# Mutating a nanobody against the UPF0235 protein CRD36_13150

How can a binder cover a surface on which greasy and charged side chains lie side by side? Burying the first is favorable, while burying the second is costly unless a polar partner replaces the displaced water. This site on CRD36_13150, a UPF0235 protein from Alphaproteobacteria, posed that problem across helices, strands and loops.

Target sequence: MPLTPQEKGVRLAIRLTPKASKNGFGAVEQTADGGAQVKAYVTTVPEDGKANKSLIKLLSKALKIPASQISVASGQTNRNKQILFDGAPDELMRRLGHWIEDLTP

Starting nanobody sequence: QVQLVESGGGLVQAEGSLRLSCLVSGDVSSSDLMGWYRQAPGKQREFVARIIGDRYIDYADSVRGRFTISKDNSKKTLYLQMGSLQPEDTAVYYCRLLYRGFYWGQGTQVTVSS

The predicted pose of the binder on its target:
Amino acid sequence: MPLTPQEKGVRLAIRLTPKASKNGFGAVEQTADGGAQVKAYVTTVPEDGKANKSLIKLLSKALKIPASQISVASGQTNRNKQILFDGAPDELMRRLGHWIEDLTP
Amino acid sequence: QVQLVESGGGLVQAEGSLRLSCLVSGDVSSSDLMGWYRQAPGKQREFVARIIGDRYIDYADSVRGRFTISKDNSKKTLYLQMGSLQPEDTAVYYCRLLYRGFYWGQGTQVTVSS
């Protein structure tokens, strides 16, 4: 499960691929430790946090959540990232859960 | 390998009830996201209900208050209790599960007669 509820929000596990041919999201994949993450692709370079900024914009657009409520909680320099969504955990779990299911028809 | 097998479908009169079951077989120690979808003839598959872990439950507006999703982890079974059934609920119902990716069952037919 790539989603983890928190007291003031939800964490989303992402594997980010920078310098991709196009922006988008892929399937949920299992990690080596038995966890799960959503694949994400941005066309921007990884340097100077540019890929992280593009990822936040992509998530903001896809989920219709203001970018100010989205941050990189861990993995700023790692392709495996934990993204924090600030807000009501029950509503965010519902919205992100629905979104994750829509990524794989 | 994971397999999903739905059961409990059938023919029922309007205002009737049915309980669908989805048996999860294979090497699955836990499933954190399970749900029900349905597809009526000539329509696209639509979301019905979802349970994440044991806590986060959501329903499509069209079934909220009439259907109840639940699961029994010891039996590896997901349930959909359907009440106040209407002809518009006629569809093939599919179980869905997230484990290493998404899995679909083969579906079970529910037919609600007027």

Every structure and every effect on binding described here came from computation, not experiment. Residues are numbered sequentially along each chain, without an antibody numbering scheme.

Initially, the binder's CDR1 lay against target Met1 and Glu101, CDR2 followed the helical stretch from Asp90 to Glu101, and CDR3 reached Val28, Gln30 and Thr104. Each variant was made from, and compared with, the best design so far, called the working design. All mutations were in the binder.

## Leu33Met + Gly101Gln

Following Leu33Met + Gly101Gln, the complex was predicted to be more stable. In CDR1, Leu33 had rested on target Met1 and Glu101, whereas Met33 lay against Gly97 and Glu101. A flexible, unbranched side chain may fit the space that glycine leaves on a helix. Position 101 in CDR3 made no lasting contact either way. Binder Asp32 gained a hydrogen bond to the target's Met1 backbone, while binder Arg96 lost its salt bridge to Glu101. Neither mutation could be credited alone, and both were carried forward.

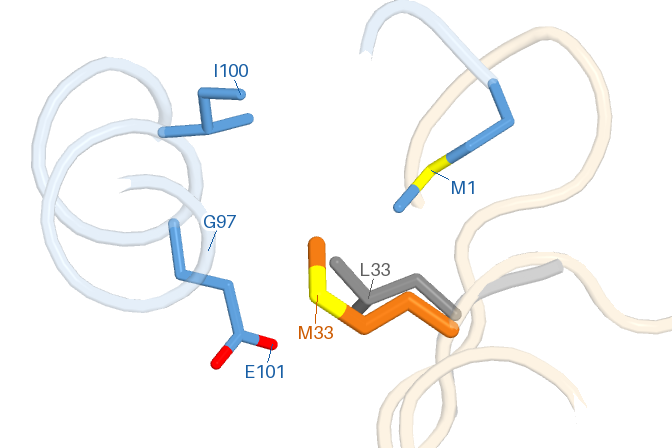
Leu33Met near target Met1, Gly97 and Glu101, with the old side chain gray, the new one orange and target residues blue. Only one of the repeated predictions is pictured each time, with dashes for its possible hydrogen bonds; the text follows the consensus of the predictions, so the two can differ.

## Ile52Leu + Tyr56Phe

The Ile52Leu + Tyr56Phe variant was predicted to be a much weaker binder than the working design. Both CDR2 positions kept their partners: target Met93 for position 52, and Pro5, Asp90 and Met93 for position 56. Binder framework residue Phe47 left target His98, but the contacts hardly explained so large a loss. Altered branching or the missing hydroxyl may have mattered.

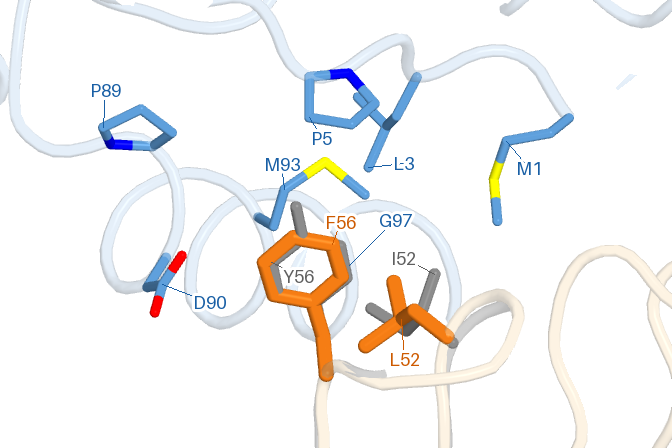
Ile52Leu + Tyr56Phe near target Pro5, Asp90 and Met93.

## Ile52Ser + Arg55Leu

With Ile52Ser + Arg55Leu, predicted binding declined sharply, and no reliable placement was found. Ile52 had covered target Met93, and its CDR2 neighbor Arg55 had formed a salt bridge with Asp90. Serine offers little nonpolar surface and leucine no charge, so both interactions were probably sacrificed.

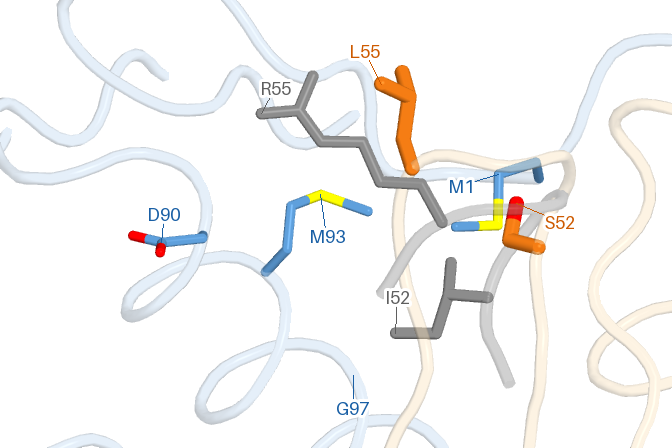
Ile52Ser + Arg55Leu near target Asp90 and Met93.

## Met33Arg + Asp58Gly

After Met33Arg + Asp58Gly, the modelled complex was far less stable and its geometry uncertain. Met33 had lain on target Gly97 and Glu101, and Asp58 of CDR2 against Arg94. Despite the nearby glutamate, arginine may have been hard to bury there, while glycine removed an acidic neighbor for the target's arginine.

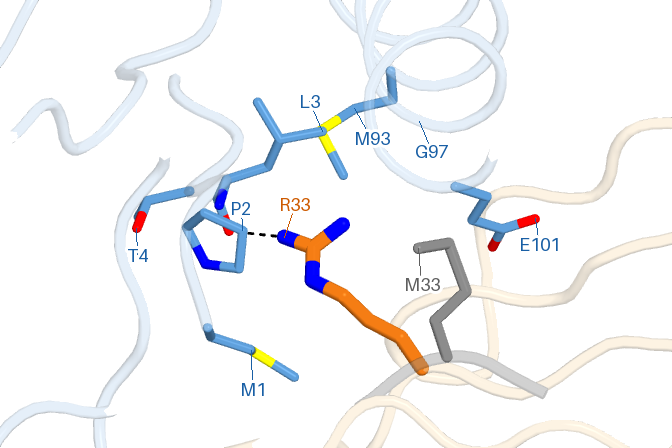
Met33Arg near target Met1, Gly97 and Glu101.

## Ile52Phe + Tyr56Ser

The Ile52Phe + Tyr56Ser variant came out as a much weaker binder in the prediction, without a dependable arrangement. The original residues had shared target Met93, with Tyr56 also covering Pro5 and Asp90. Moving the aromatic ring to position 52 may have crowded one spot while uncovering another.

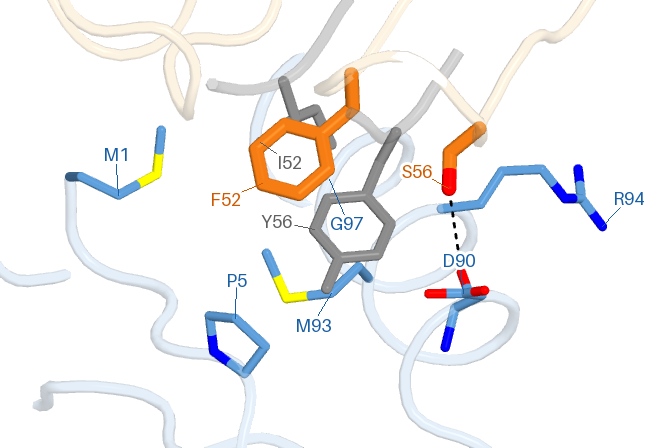
Ile52Phe + Tyr56Ser near target Pro5, Asp90 and Met93.

## Leu98Gln + Phe102Leu

Leu98Gln + Phe102Leu brought a steep decline in predicted binding and left the binder's position unresolved. In CDR3, Leu98 had only grazed target Met1, Pro2 and Val28, but Phe102 had spanned Val28, Ile100, Glu101 and Thor104's side of the site. A polar amide and a smaller side chain plausibly covered this largely nonpolar patch less well.

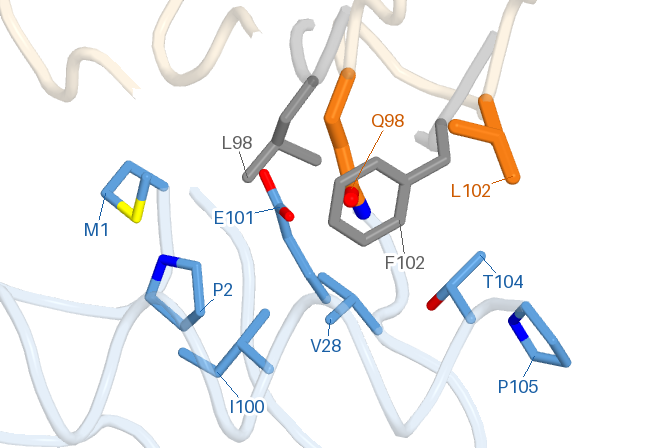
Leu98Gln + Phe102Leu near target Met1, Val28, Ile100 and Thr104.

## Asp32Asn + Arg96Tyr

Following Asp32Asn + Arg96Tyr, computed stability was far lower. Asp32 had hydrogen-bonded to the target's Met1 backbone, whereas Asn32 merely brushed that residue. Arg96 of CDR3 had bonded to the backbone of target Glu101 and Thr104, but Tyr96 engaged only Glu101, which lost its hydrogen bond to binder Tyr37. Binder Arg45 gained a bond to the target's Pro105 backbone. Arginine's several donors may suit the carbonyls at a helix end better than a single hydroxyl does.

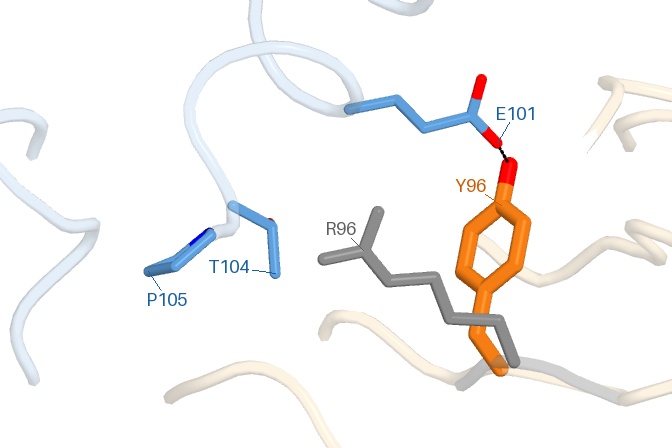
Arg96Tyr near target Glu101, Thr104 and Pro105.

## Arg96Asn + Phe102Met

The Arg96Asn + Phe102Met variant was expected to bind much more weakly. Asn96 hydrogen-bonded to target Glu101 but lacked arginine's two backbone partners. Met102 touched only Thr104, giving up the ring's contacts with Val28, Ile100 and Glu101. Both replacements seemed to lack the necessary reach or breadth.

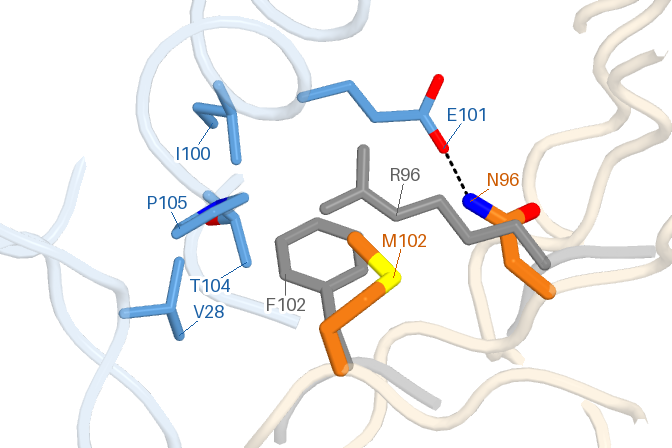
Arg96Asn + Phe102Met near target Val28, Ile100, Glu101 and Thr104.

## Arg100Lys + Phe102Leu

For Arg100Lys + Phe102Leu, the computed outcome was a large decline. Arg100 of CDR3 had leaned on target Gln30, and Lys100 added a main-chain hydrogen bond there and contact with Gly34. However, Leu102 retained only target Thr104, and binder Asp32 left Met1. The losses apparently outweighed the gains along the strands.

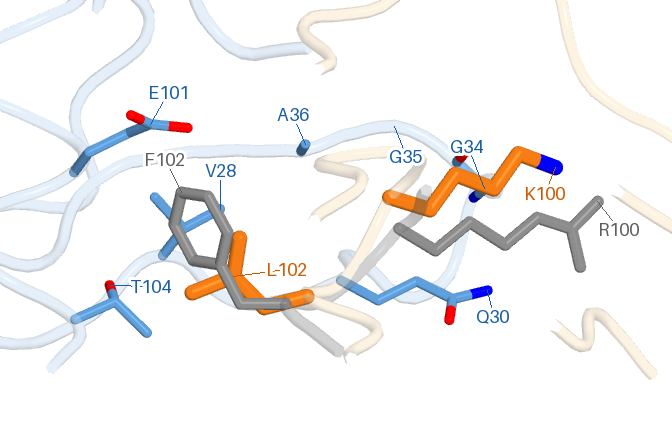
Arg100Lys + Phe102Leu near target Val28, Gln30, Gly34 and Thr104.

## Arg55Lys + Tyr56Lys

After Arg55Lys + Tyr56Lys, the predicted complex was far less stable, with no trustworthy orientation. Lysine could in principle have preserved Arg55's salt bridge to target Asp90, but it was probably a poor substitute for Tyr56's flat ring over Pro5 and Met93.

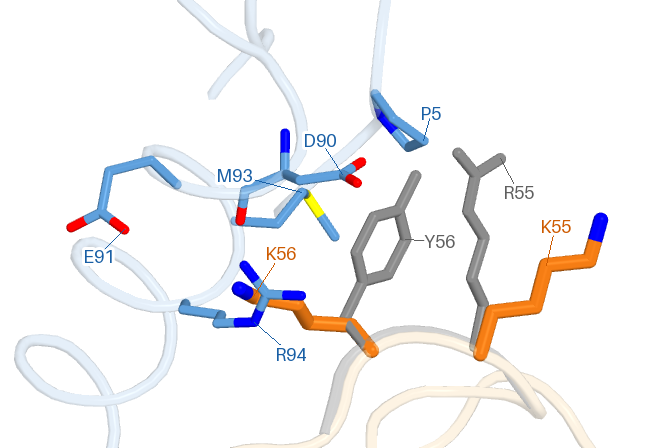
Arg55Lys + Tyr56Lys, laid onto the earlier design's pose, near target Pro5, Asp90 and Met93.

## Arg96Lys + Phe102Leu

The Arg96Lys + Phe102Leu variant was modelled as a much weaker binder. Lys96 formed a salt bridge with target Glu101 in place of arginine's backbone bonds, and Leu102 again reached only Thr104. Keeping the positive charge did not suffice in this pairing.

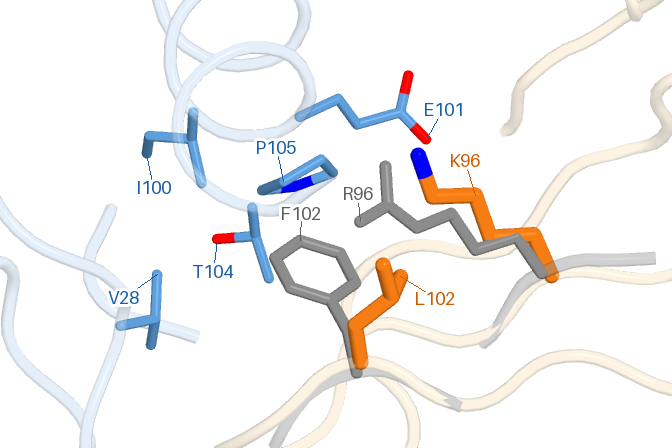
Arg96Lys + Phe102Leu near target Val28, Ile100, Glu101 and Thr104.

## Ile52Thr + Tyr56Asp

With Ile52Thr + Tyr56Asp, predicted binding fell steeply, and the binder could not be placed with confidence. Both mutations removed nonpolar surface from positions that had covered target Met93. Asp56 may also have been repelled by target Asp90.

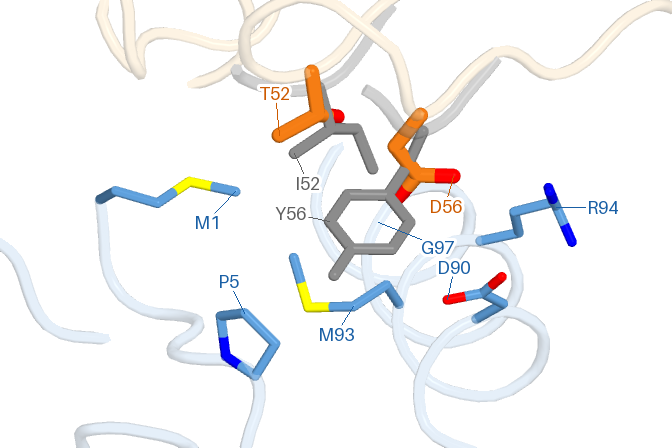
Ile52Thr + Tyr56Asp, laid onto the earlier design's pose, near target Pro5, Asp90 and Met93.

## Asp32Asn + Arg100Gln

Following Asp32Asn + Arg100Gln, the modelled complex was more stable. Asn32 again gave up the bond to target Met1. Where Arg100 had simply rested on target Gln30, Gln100 hydrogen-bonded to it and to the Gly34 backbone, packing against both. An amide can donate and accept hydrogen bonds, which may suit this uncharged polar edge. Binder Met33 also reached target Ile100, and Leu98 settled onto Met1 and Val28.

Both mutations were kept. Because Asn32 was tolerated here, Arg96Tyr became the likelier cause of the earlier loss with Asp32Asn + Arg96Tyr.

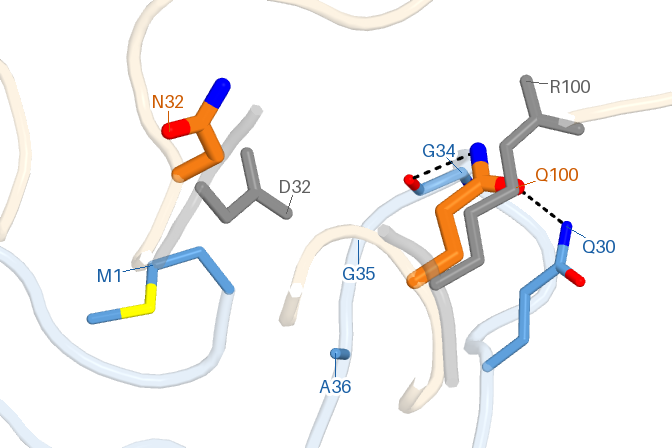
Asp32Asn + Arg100Gln near target Met1, Gln30 and Gly34.

## Ser31Asn + Gly53Gln

The Ser31Asn + Gly53Gln variant was predicted to bind more strongly than the updated working design. In CDR1, Asn31 packed against target Met1, which serine had only skimmed. In CDR2, Gly53 had lacked a steady partner, whereas Gln53 hydrogen-bonded to the target's Leu3 backbone. The longer side chains seemed to secure the target's N-terminus, although binder Met33 lost Ile100 and Leu98 lost Pro2. The pair was carried forward.

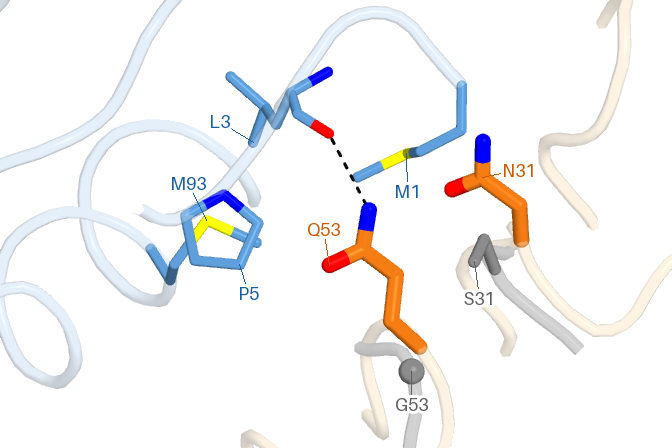
Ser31Asn + Gly53Gln near target Met1 and Leu3.

## Ile57Val + Tyr99Phe

Ile57Val + Tyr99Phe left predicted binding essentially unchanged. Position 57 in CDR2 stayed in marginal contact with target Arg94. Position 99 in CDR3 kept its main-chain hydrogen bond to target Met1, which needs no side-chain hydroxyl. The working design was retained.

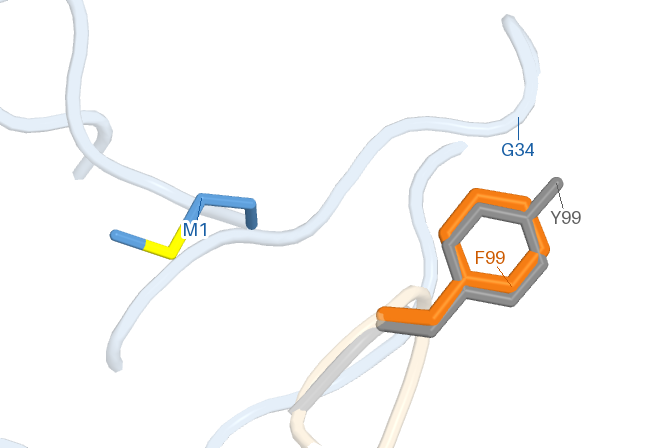
Tyr99Phe near target Met1 and Gly34.

## Tyr56Trp + Phe102Leu

After Tyr56Trp + Phe102Leu, the complex was computed to be far less stable. Trp56 kept tyrosine's partners, added target Arg94 and hydrogen-bonded to Asp90, although binder Asp58 left Arg94. Leu102 once more held only target Thr104. That recurring loss made leucine the likelier cause, but tryptophan was never tested alone.

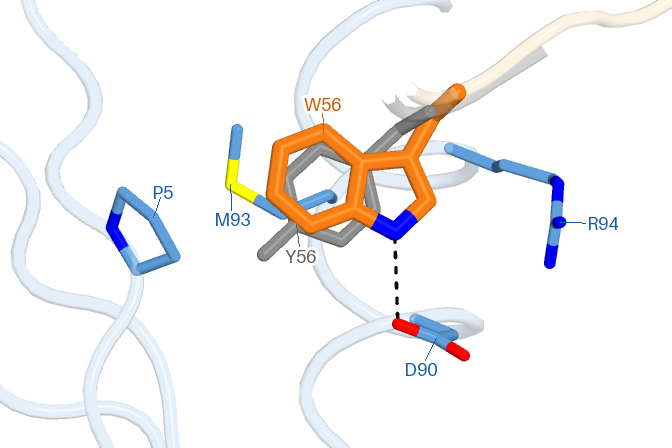
Tyr56Trp near target Pro5, Asp90, Met93 and Arg94.

## Tyr56Asn + Asp58Tyr

The Tyr56Asn + Asp58Tyr variant was a weaker binder by prediction. Asn56 hydrogen-bonded to target Asp90 but uncovered Pro5 and Met93. Tyr58 kept aspartate's contact with target Arg94 and added bonds to the Asp90 and Arg94 backbone, while binder Arg50 lost target His98. The new polar contacts apparently did not repay the lost packing.

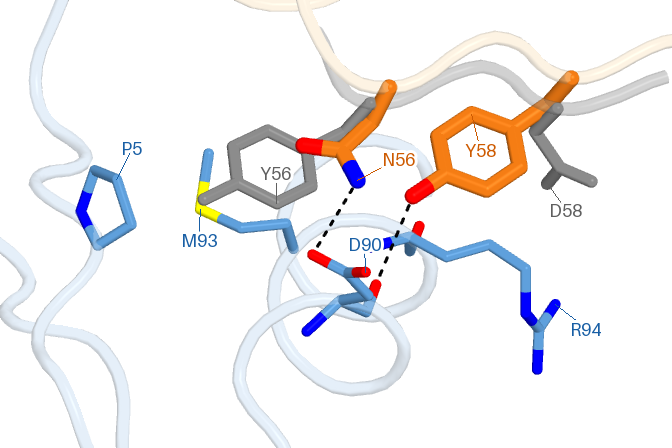
Tyr56Asn + Asp58Tyr near target Pro5, Asp90, Met93 and Arg94.

## Asn32Leu + Ile57Met

With Asn32Leu + Ile57Met, predicted binding declined. Leu32 lost asparagine's faint contact with target Met1, Met57 remained at the fringe of Arg94, and binder Met33 regained target Ile100. These small shifts did not explain the outcome.

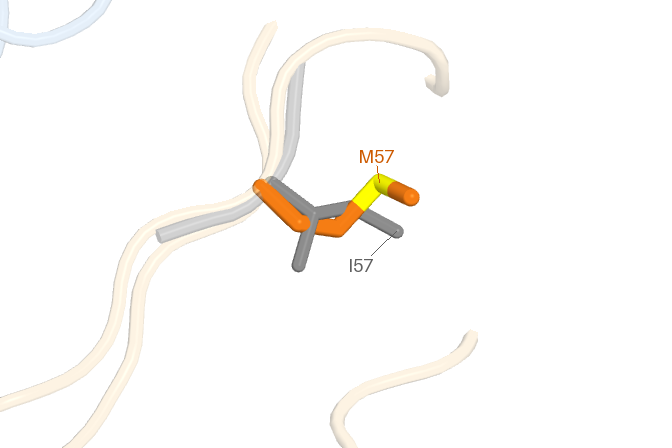
Ile57Met, with no target residue close enough to be drawn.

## The resulting design

The best design carried Ser31Asn + Asp32Asn + Leu33Met + Gly53Gln + Arg100Gln + Gly101Gln. It was predicted to bind far better than the starting nanobody, through a confidently modelled interface.

Final nanobody sequence: QVQLVESGGGLVQAEGSLRLSCLVSGDVSSNNMMGWYRQAPGKQREFVARIIQDRYIDYADSVRGRFTISKDNSKKTLYLQMGSLQPEDTAVYYCRLLYQQFYWGQGTQVTVSS

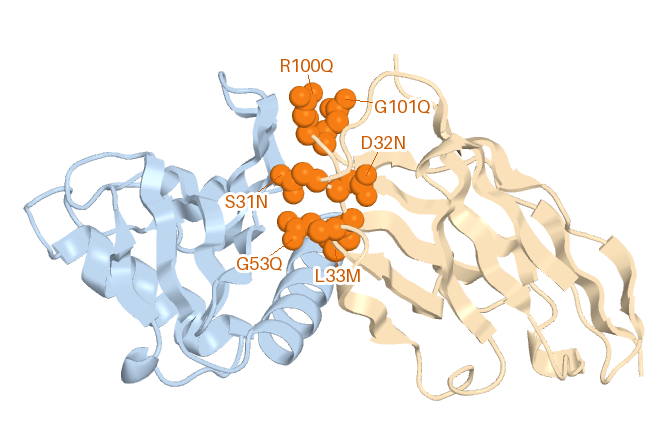
The whole final complex, with the target pale blue, the binder pale orange and side chains that differ from the start shown as orange spheres.

## What this target wants from a binder

Because mutations came in pairs, single-position preferences remained inferences. The predictions favored nonpolar cover in two places: binder Ile52 and Tyr56 over the patch around target Met93, and the ring of binder Phe102 across Val28, Ile100, Glu101 and Thr104. Flexible Met33 suited the helix at target Gly97.

Around these, they favored retaining the binder's polar network: Arg50 and Tyr37 at target Glu101, Arg96 at the Glu101 and Thr104 backbone, Arg55 near Asp90, and Asp58 beside Arg94. At the edges, they favored neutral amides, with binder Asn31 at target Met1, Gln53 at Leu3, and Gln100 at Gln30 and Gly34. Positions 57 and 99 tolerated conservative changes.

The predictions argued against shrinking Phe102, replacing Arg96, or trading the packing at positions 52 and 56 for polar contacts. Every variant that altered one of those four binder positions was predicted to bind more weakly, even when the replacements looked conservative.